# A nanobody against methylated-DNA--protein-cysteine methyltransferase

The nanobody covers a mostly helical surface of methylated-DNA--protein-cysteine methyltransferase, a DNA repair protein. Tryptophan, leucine, proline and isoleucine side chains give this surface a hydrophobic patch, with polar and charged residues alongside. Every structure and every effect on binding described here is computed rather than measured.

Target sequence: MTKFTEDVLEIIKMIPSGKVMTYGQIAALANNPRGARQVSRILHSMSGKHNLPWHRVINSKGTISLTGEPGYIQAEMLSGEGIDVINKKIDLKKHLYKFD

Starting nanobody: EVQLVESGGRLVRTGGSLRLSCAASGRTSDVLLMGWFRQAPGKEREVVAAIQWNGDITWHADFVKGRFTISRDNAKNTVYLQMNSLKPEDTAVYYCAAMEFGDDPYSAELYWGQGTQVTVSS

Modelled complex:
Amino acid sequence: MTKFTEDVLEIIKMIPSGKVMTYGQIAALANNPRGARQVSRILHSMSGKHNLPWHRVINSKGTISLTGEPGYIQAEMLSGEGIDVINKKIDLKKHLYKFD
Amino acid sequence: EVQLVESGGRLVRTGGSLRLSCAASGRTSDVLLMGWFRQAPGKEREVVAAIQWNGDITWHADFVKGRFTISRDNAKNTVYLQMNSLKPEDTAVYYCAAMEFGDDPYSAELYWGQGTQVTVSS
């Protein structure tokens, strides 16, 4: 497992209930600011195995990227944590987790 | 791939209780989430409750909070929905579902059981 992957897993595990992070934000914190797509791939391949809070990761526009019913399930999970989700969109000003 | 079999649906009176079971078999290593959904005649399918397959995060729809509880027995690969204080509007086919991420970035798949009928009479 690469250092980037290890760091990405560690960062995602630390996202608290009621907060979100973006793919690009996570990539930058793991020292590869252009690695947002790689973060998405890590999330998809490792969320079950590592029990990641995958639902707390969204895109830089504040939008849930999953399409269809899985996307609405993610929205419902976030709403259950107190996050305002309107049409799969989240106010990042309100809910973005800031590691620094 | 994961296979799901629901059981426990039946006719109950208003105010009654019922427990639904969903047994998972086959490959479960990629399952992220298990959930209960319901569909009443002429209505869209709606999520009722969800549980993280390997963790403790649960979610319940507002329309069932305080009445329904999702739970899991990992030794039996089984997810349950305890339904209390049942109302006629809870009448529906209840489906168990498992969610896995797909091969593409930003995709996920839902795998469905066949459904179990719950009917709540007045």
């Amino acid at each position: 497992m690469t250092k980037f992957t290890e760091d990405v897993l560690e960062i995602i595990k630390m996202i608290p209930s009621g907060k979100v992070m973006t793919y690009g934000q996570i990539a930058a914190l793991a020292n590869n600011p252009r690695g947002a797509r790689q973060v998405s791939r890590i999330l998809h391949s490792m969320s079950g195995k590592h029990n990641l809070p995958w639902h707390r990761v969204i895109n830089s526009k504040g939008t849930i990227s999953l399409t269809g019913e899985p996307g609405y399930i993610q929205a419902e999970m976030l709403s259950g944590e107190g996050i305002d989700v309107i049409n799969k969109k989240i106010d990042l000003k309100k809910h973005l987790y800031k590691f620094d | 791939e994961v296979q799901l079999v629901e059981s426990g649906g039946r006719l109950v009176r208003t105010g009654g209780s019922l427990r639904l079971s969903c047994a998972a078999s086959g490959r479960t290593s990629d399952v992220l989430l298990m959930g209960w959904f319901r569909q009443a005649p002429g209505k869209e399918r709606e999520v009722v409750a969800a549980i993280q397959w390997n963790g403790d995060i649960t979610w319940h729809a507002d329309f069932v909070k305080g009445r329904f509880t999702i739970s899991r027995d990992n030794a039996k690969n089984t997810v349950y929905l305890q339904m209390n204080s049942l109302k006629p509007e809870d009448t529906a086919v209840y489906y168990c579902a498992a969610m896995e991420f797909g091969d593409d970035p930003y995709s996920a798949e839902l795998y469905w059981g066949q459904g179990t009928q719950v009917t709540v009479s007045s």

Numbering is sequential along each chain, not by an antibody scheme, and residues are the nanobody's unless labelled as the target's. Initially, CDR3 lies across target H44, W54, L66 and P70, CDR1 meets target S47 and W54, CDR2 reaches target N51 and M77, and framework R45 forms a salt bridge with target E69. Each mutant is compared with the parent sequence, the best design up to that point.

## The three CDR loops

P105N with A108Y ranks far worse. In the parent sequence, P105 skims the target helix from R37 to H44, and A108 rests against target L66 and P70. The mutant cannot be placed reliably on the target. Tyrosine may be too bulky, but either substitution could be responsible.

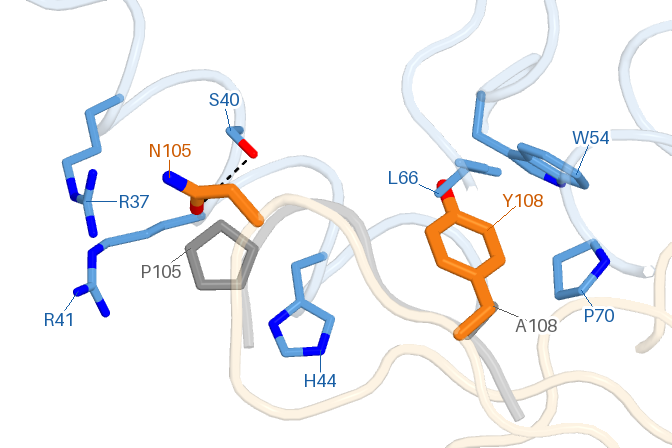
P105N and A108Y near target H44, L66 and P70, with old side chains gray, new ones orange and target residues blue. Throughout, dashed lines are the polar contacts of just the one model drawn; the text follows the consensus of the predictions, so the two can differ.

L32I, in CDR1, ranks better and is carried forward. Both isomers lie against target S47 and W54, but Q52 gains hydrogen bonds to the backbone of target N51 and L52, and I57 reaches target P53, while F101 leaves target S47. Isoleucine branches nearer the backbone, which may subtly reposition neighbouring loops.

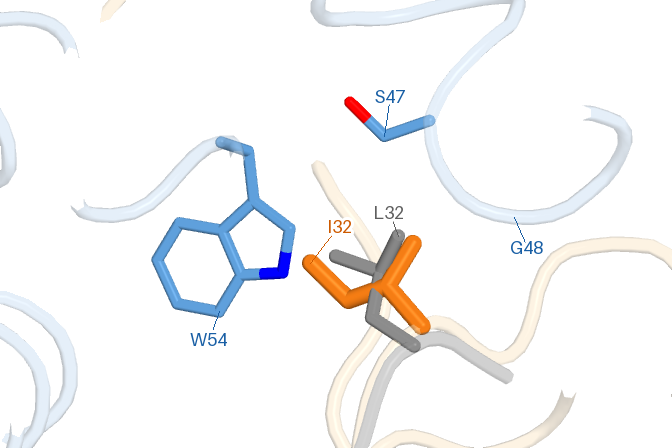
L32I beside target S47, G48 and W54.

With I57P and F101L, predicted binding is far weaker. I57 normally contacts target P53 and H55, and the F101 ring sits among target L43, H44, W54 and L66. No dependable model of the complex emerges. Proline could distort CDR2, and leucine could fill the aromatic site poorly.

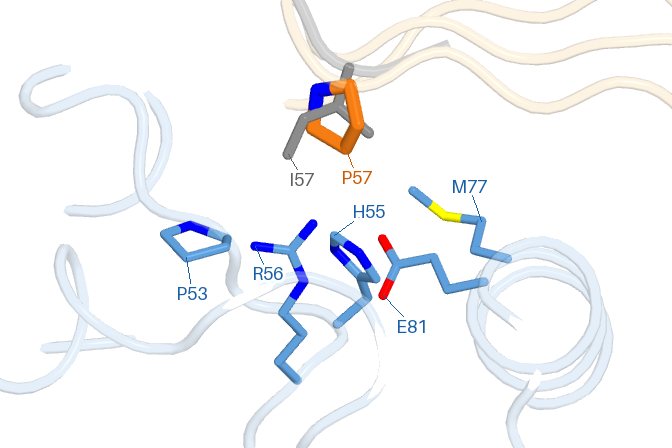
I57P beside target P53, H55 and R56.

The combination of I32L, P105A and S107R comes out behind in the prediction. The restored leucine only grazes target G48 and W54, the backbone hydrogen bond at 105 moves from target S40 to H44, and arginine finds no firm partner. Undoing L32I plausibly contributes.

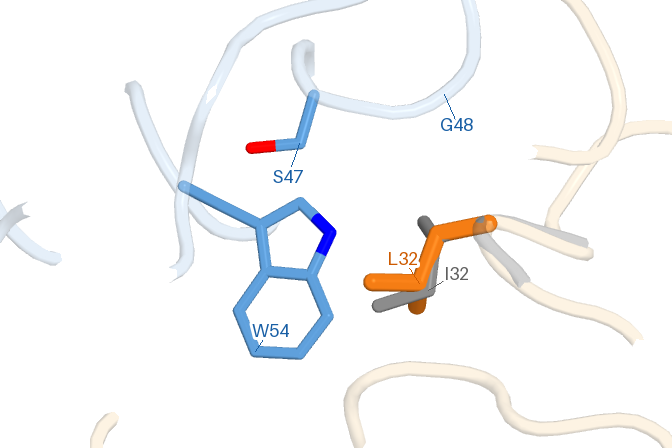
I32L beside target S47, G48 and W54.

## Around the target's H44 helix

G55L with P105L ranks about the same, so the parent sequence stays. The leucines add packing, L55 against target N51 and L105 against target S40, R41 and H44. However, Q52 and N54 lose hydrogen bonds to the target backbone while bonds form elsewhere, so gains and losses may cancel.

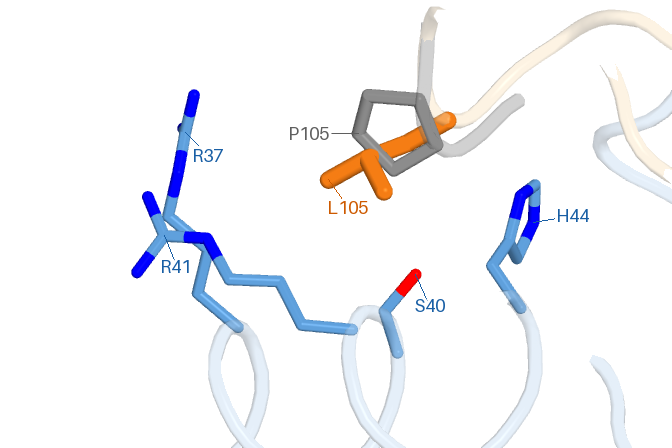
P105L beside target S40, R41 and H44.

A mutant carrying F101I and D104F is predicted to bind more weakly. Isoleucine keeps target H44 but loses target L43, W54 and L66. F104 lies against target Y23, L43 and H44, where aspartate made little contact. A ring added at 104 apparently does not make up for one removed at 101.

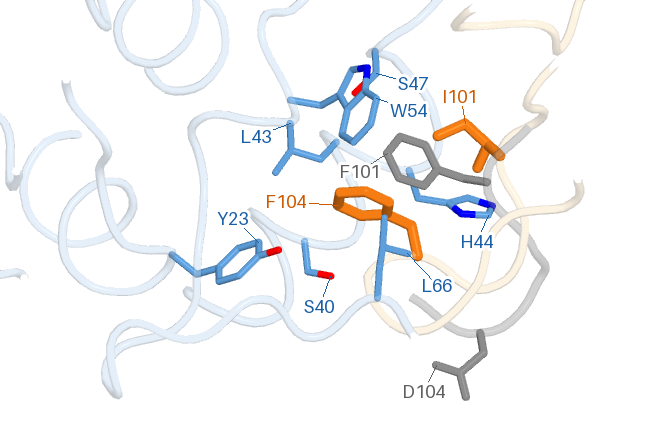
F101I and D104F among target Y23, L43, H44 and W54.

Together, E100Q, D104S and S107T come out ahead in the prediction and enter the parent sequence. S104 makes a backbone hydrogen bond to target H44, which aspartate only brushed. Position 100 still has no steady contact, and 107 stays marginal. Removing two negative charges may help the loop settle, though the substitutions are not separated here.

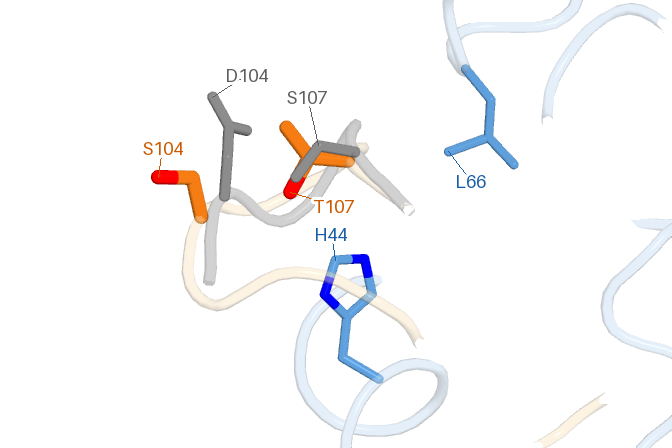
D104S and S107T near target H44 and L66.

## The target's W54 loop and the far end of CDR3

Predicted binding is stronger with L33V and I57R, and both are kept. The smaller valine gives up leucine's packing against target W54 and M77, and arginine trades contact with target H55 for a place near the like-charged target R56. These local changes do not explain the gain. A shift of the whole nanobody might, since framework F37 now reaches target E69, and V47 reaches target I73 and E76.

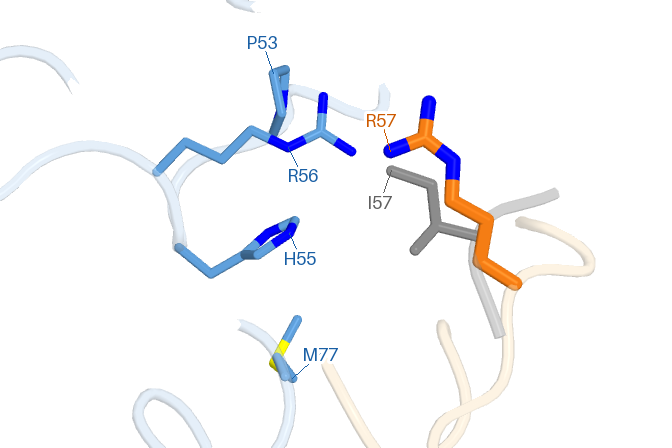
I57R beside target P53, H55 and R56.

The mutant combining V33L, Y106D and E109Y ranks worse. Leucine recovers target W54 and M77, but V47 loses target Y72 and I73, and Y109 finds no steady partner. Y106 had packed against target Y23, S40 and S65 and hydrogen-bonded to the backbone of target A36 and R37. Aspartate exchanges this network for backbone bonds to target T67, probably a poor trade.

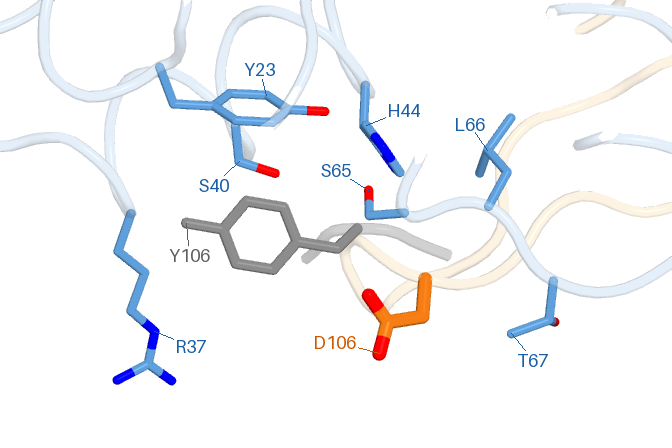
Y106D among target Y23, R37, S40, S65 and T67.

A108I alone is predicted to bind far more weakly. Isoleucine keeps alanine's contacts with target L66 and P70 and adds target W54, yet Y106 loses target R37 and S65. The likely reading is that a larger side chain displaces the loop, so an added contact can cost more than it brings.

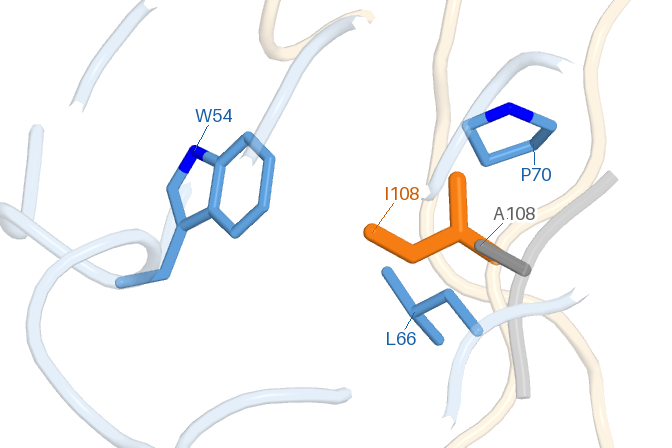
A108I beside target W54, L66 and P70.

Pairing Y106V with L110D puts the design far behind in the prediction. Valine retains target S65 and bonds to target T67 through its backbone, but lacks tyrosine's reach and hydroxyl. L110 had covered target E69, P70 and I73. Aspartate keeps only the proline contact and may be repelled by the glutamate.

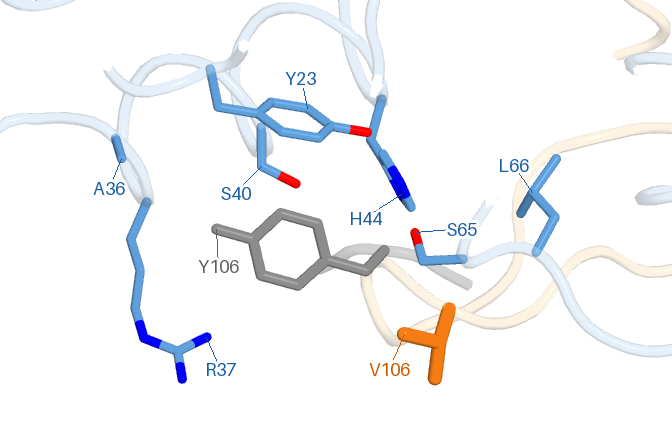
Y106V among target Y23, A36, R37 and S65.

R57L, in CDR2, ranks worse. It removes the positive charge near target R56, leaving a leucine in faint contact with target H55 and E81. Relieving repulsion would ordinarily help, so the contacts do not account for this result.

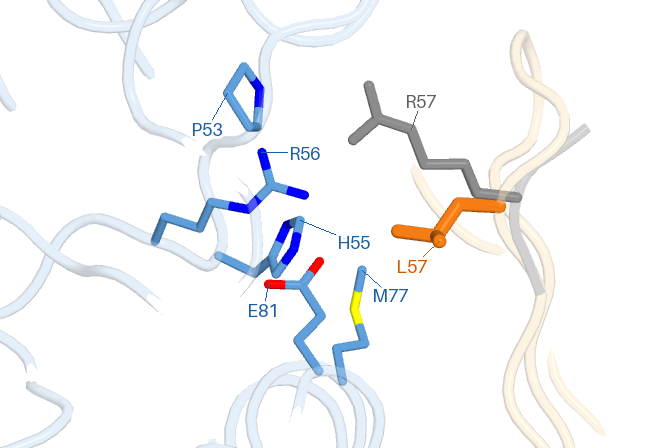
R57L near target H55, R56 and E81.

## CDR3 between target H44 and P70

With A108D, predicted binding is much weaker. Aspartate keeps target P70 and hydrogen-bonds to target H44, but leaves target L66, and Y106 loses its bonds to target A36, R37 and S40. A charged and a hydrophobic replacement both disturb Y106, which suggests that small size is what matters at 108.

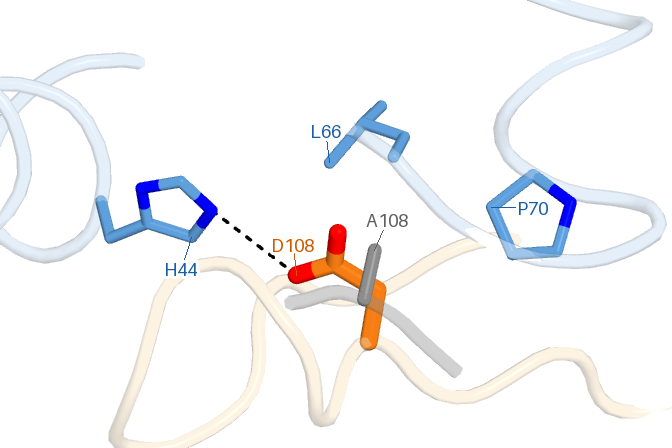
A108D beside target H44, L66 and P70.

F101N with L110R ranks far worse. The substitutions remove hydrophobic side chains that meet target L43, H44 and W54 at one site and target E69, P70 and I73 at the other. Polar replacements probably suit these surfaces poorly, although the modelled complex is too uncertain to show new contacts.

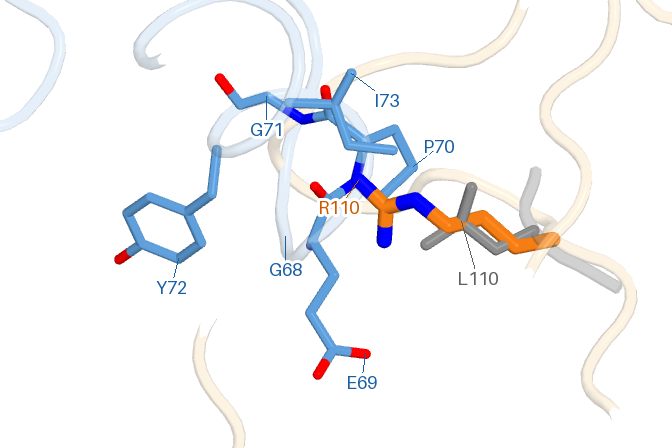
L110R, overlaid on the parent's pose, near target E69, P70 and I73.

F101D and S104Y together come out far behind in the prediction. In the parent sequence, F101 meets target L43, H44 and W54, and the S104 backbone bonds to target H44. The mutant has no trustworthy placement. Burying a charge in the ring's place would be costly, though the bulky tyrosine may also interfere.

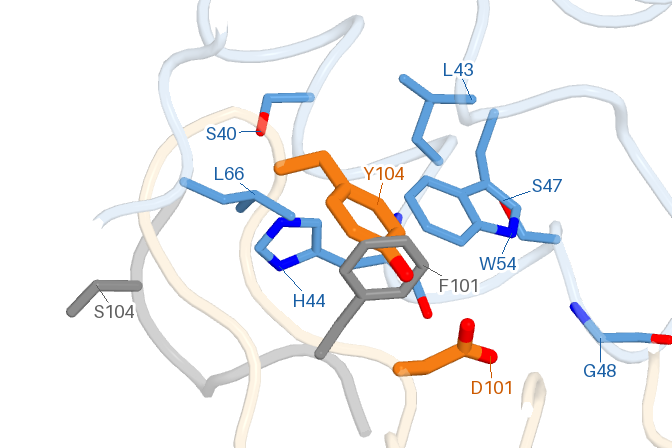
F101D and S104Y, overlaid on the parent's pose, near target L43, H44 and W54.

T107S leaves predicted binding essentially unchanged, and threonine stays. Either residue makes only glancing contact with target H44 and L66. This suggests that the earlier gain involving S107T owed more to E100Q, D104S or both.

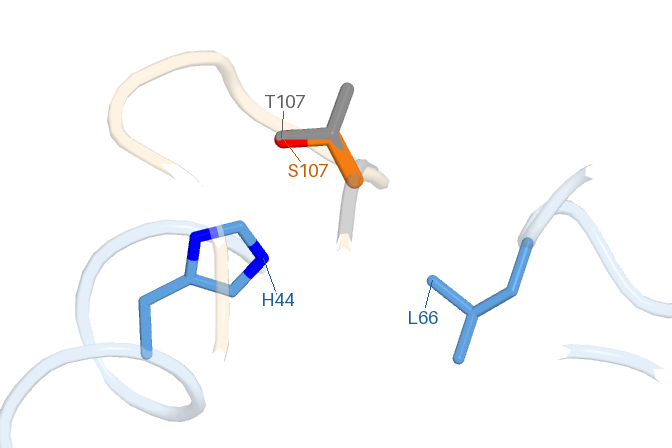
T107S near target H44 and L66.

On its own, Y106D is predicted to bind more weakly. Aspartate contacts and hydrogen-bonds to target S65, but loses tyrosine's links to target Y23, A36, R37, S40 and H44. With no accompanying substitution, this supports the inference that the long aromatic side chain anchors this part of CDR3.

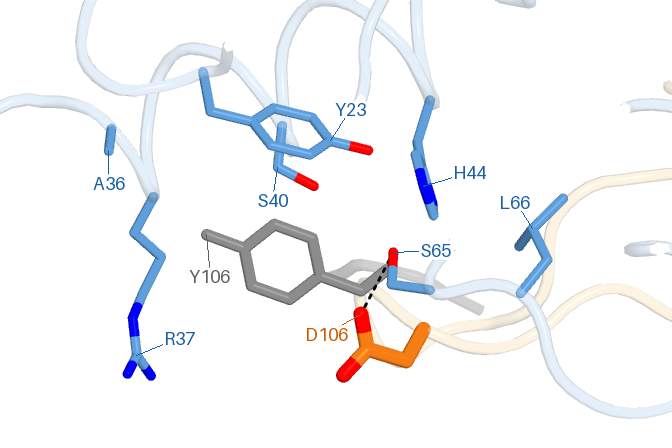
Y106D among target Y23, A36, R37, S40 and S65.

## The whole interface

The best design carries L32I, L33V, I57R, E100Q, D104S and S107T. It ranks far better than the starting nanobody, and its interface is predicted with confidence.

Final nanobody: EVQLVESGGRLVRTGGSLRLSCAASGRTSDVIVMGWFRQAPGKEREVVAAIQWNGDRTWHADFVKGRFTISRDNAKNTVYLQMNSLKPEDTAVYYCAAMQFGDSPYTAELYWGQGTQVTVSS

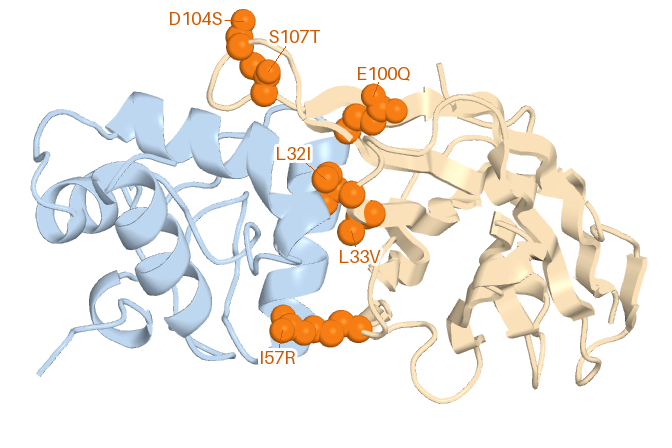
The final complex, with the target pale blue, the nanobody pale orange and side chains that differ from the start as orange spheres.

The predictions favor a CDR3 that keeps its original anchors. Single substitutions support tyrosine at 106, spanning target Y23, S40 and S65, and a small alanine at 108, against target L66 and P70. Phenylalanine at 101, by target L43, H44 and W54, and leucine at 110, by target P70 and I73, also appear important, though that evidence comes from paired substitutions.

Around these anchors, the predictions prefer isoleucine at 32 and arginine at 57, the latter introduced with valine at 33. Neutral residues at 100 and 104 are favored as a group, and 107 accepts serine or threonine. Framework F37, R45 and V47 engage the target helix from E69 to E76, but are not varied. The changes to avoid are bulk or charge at 108, loss of the rings at 101 and 106, and probably charge at 110, even when the replacement offers a new contact.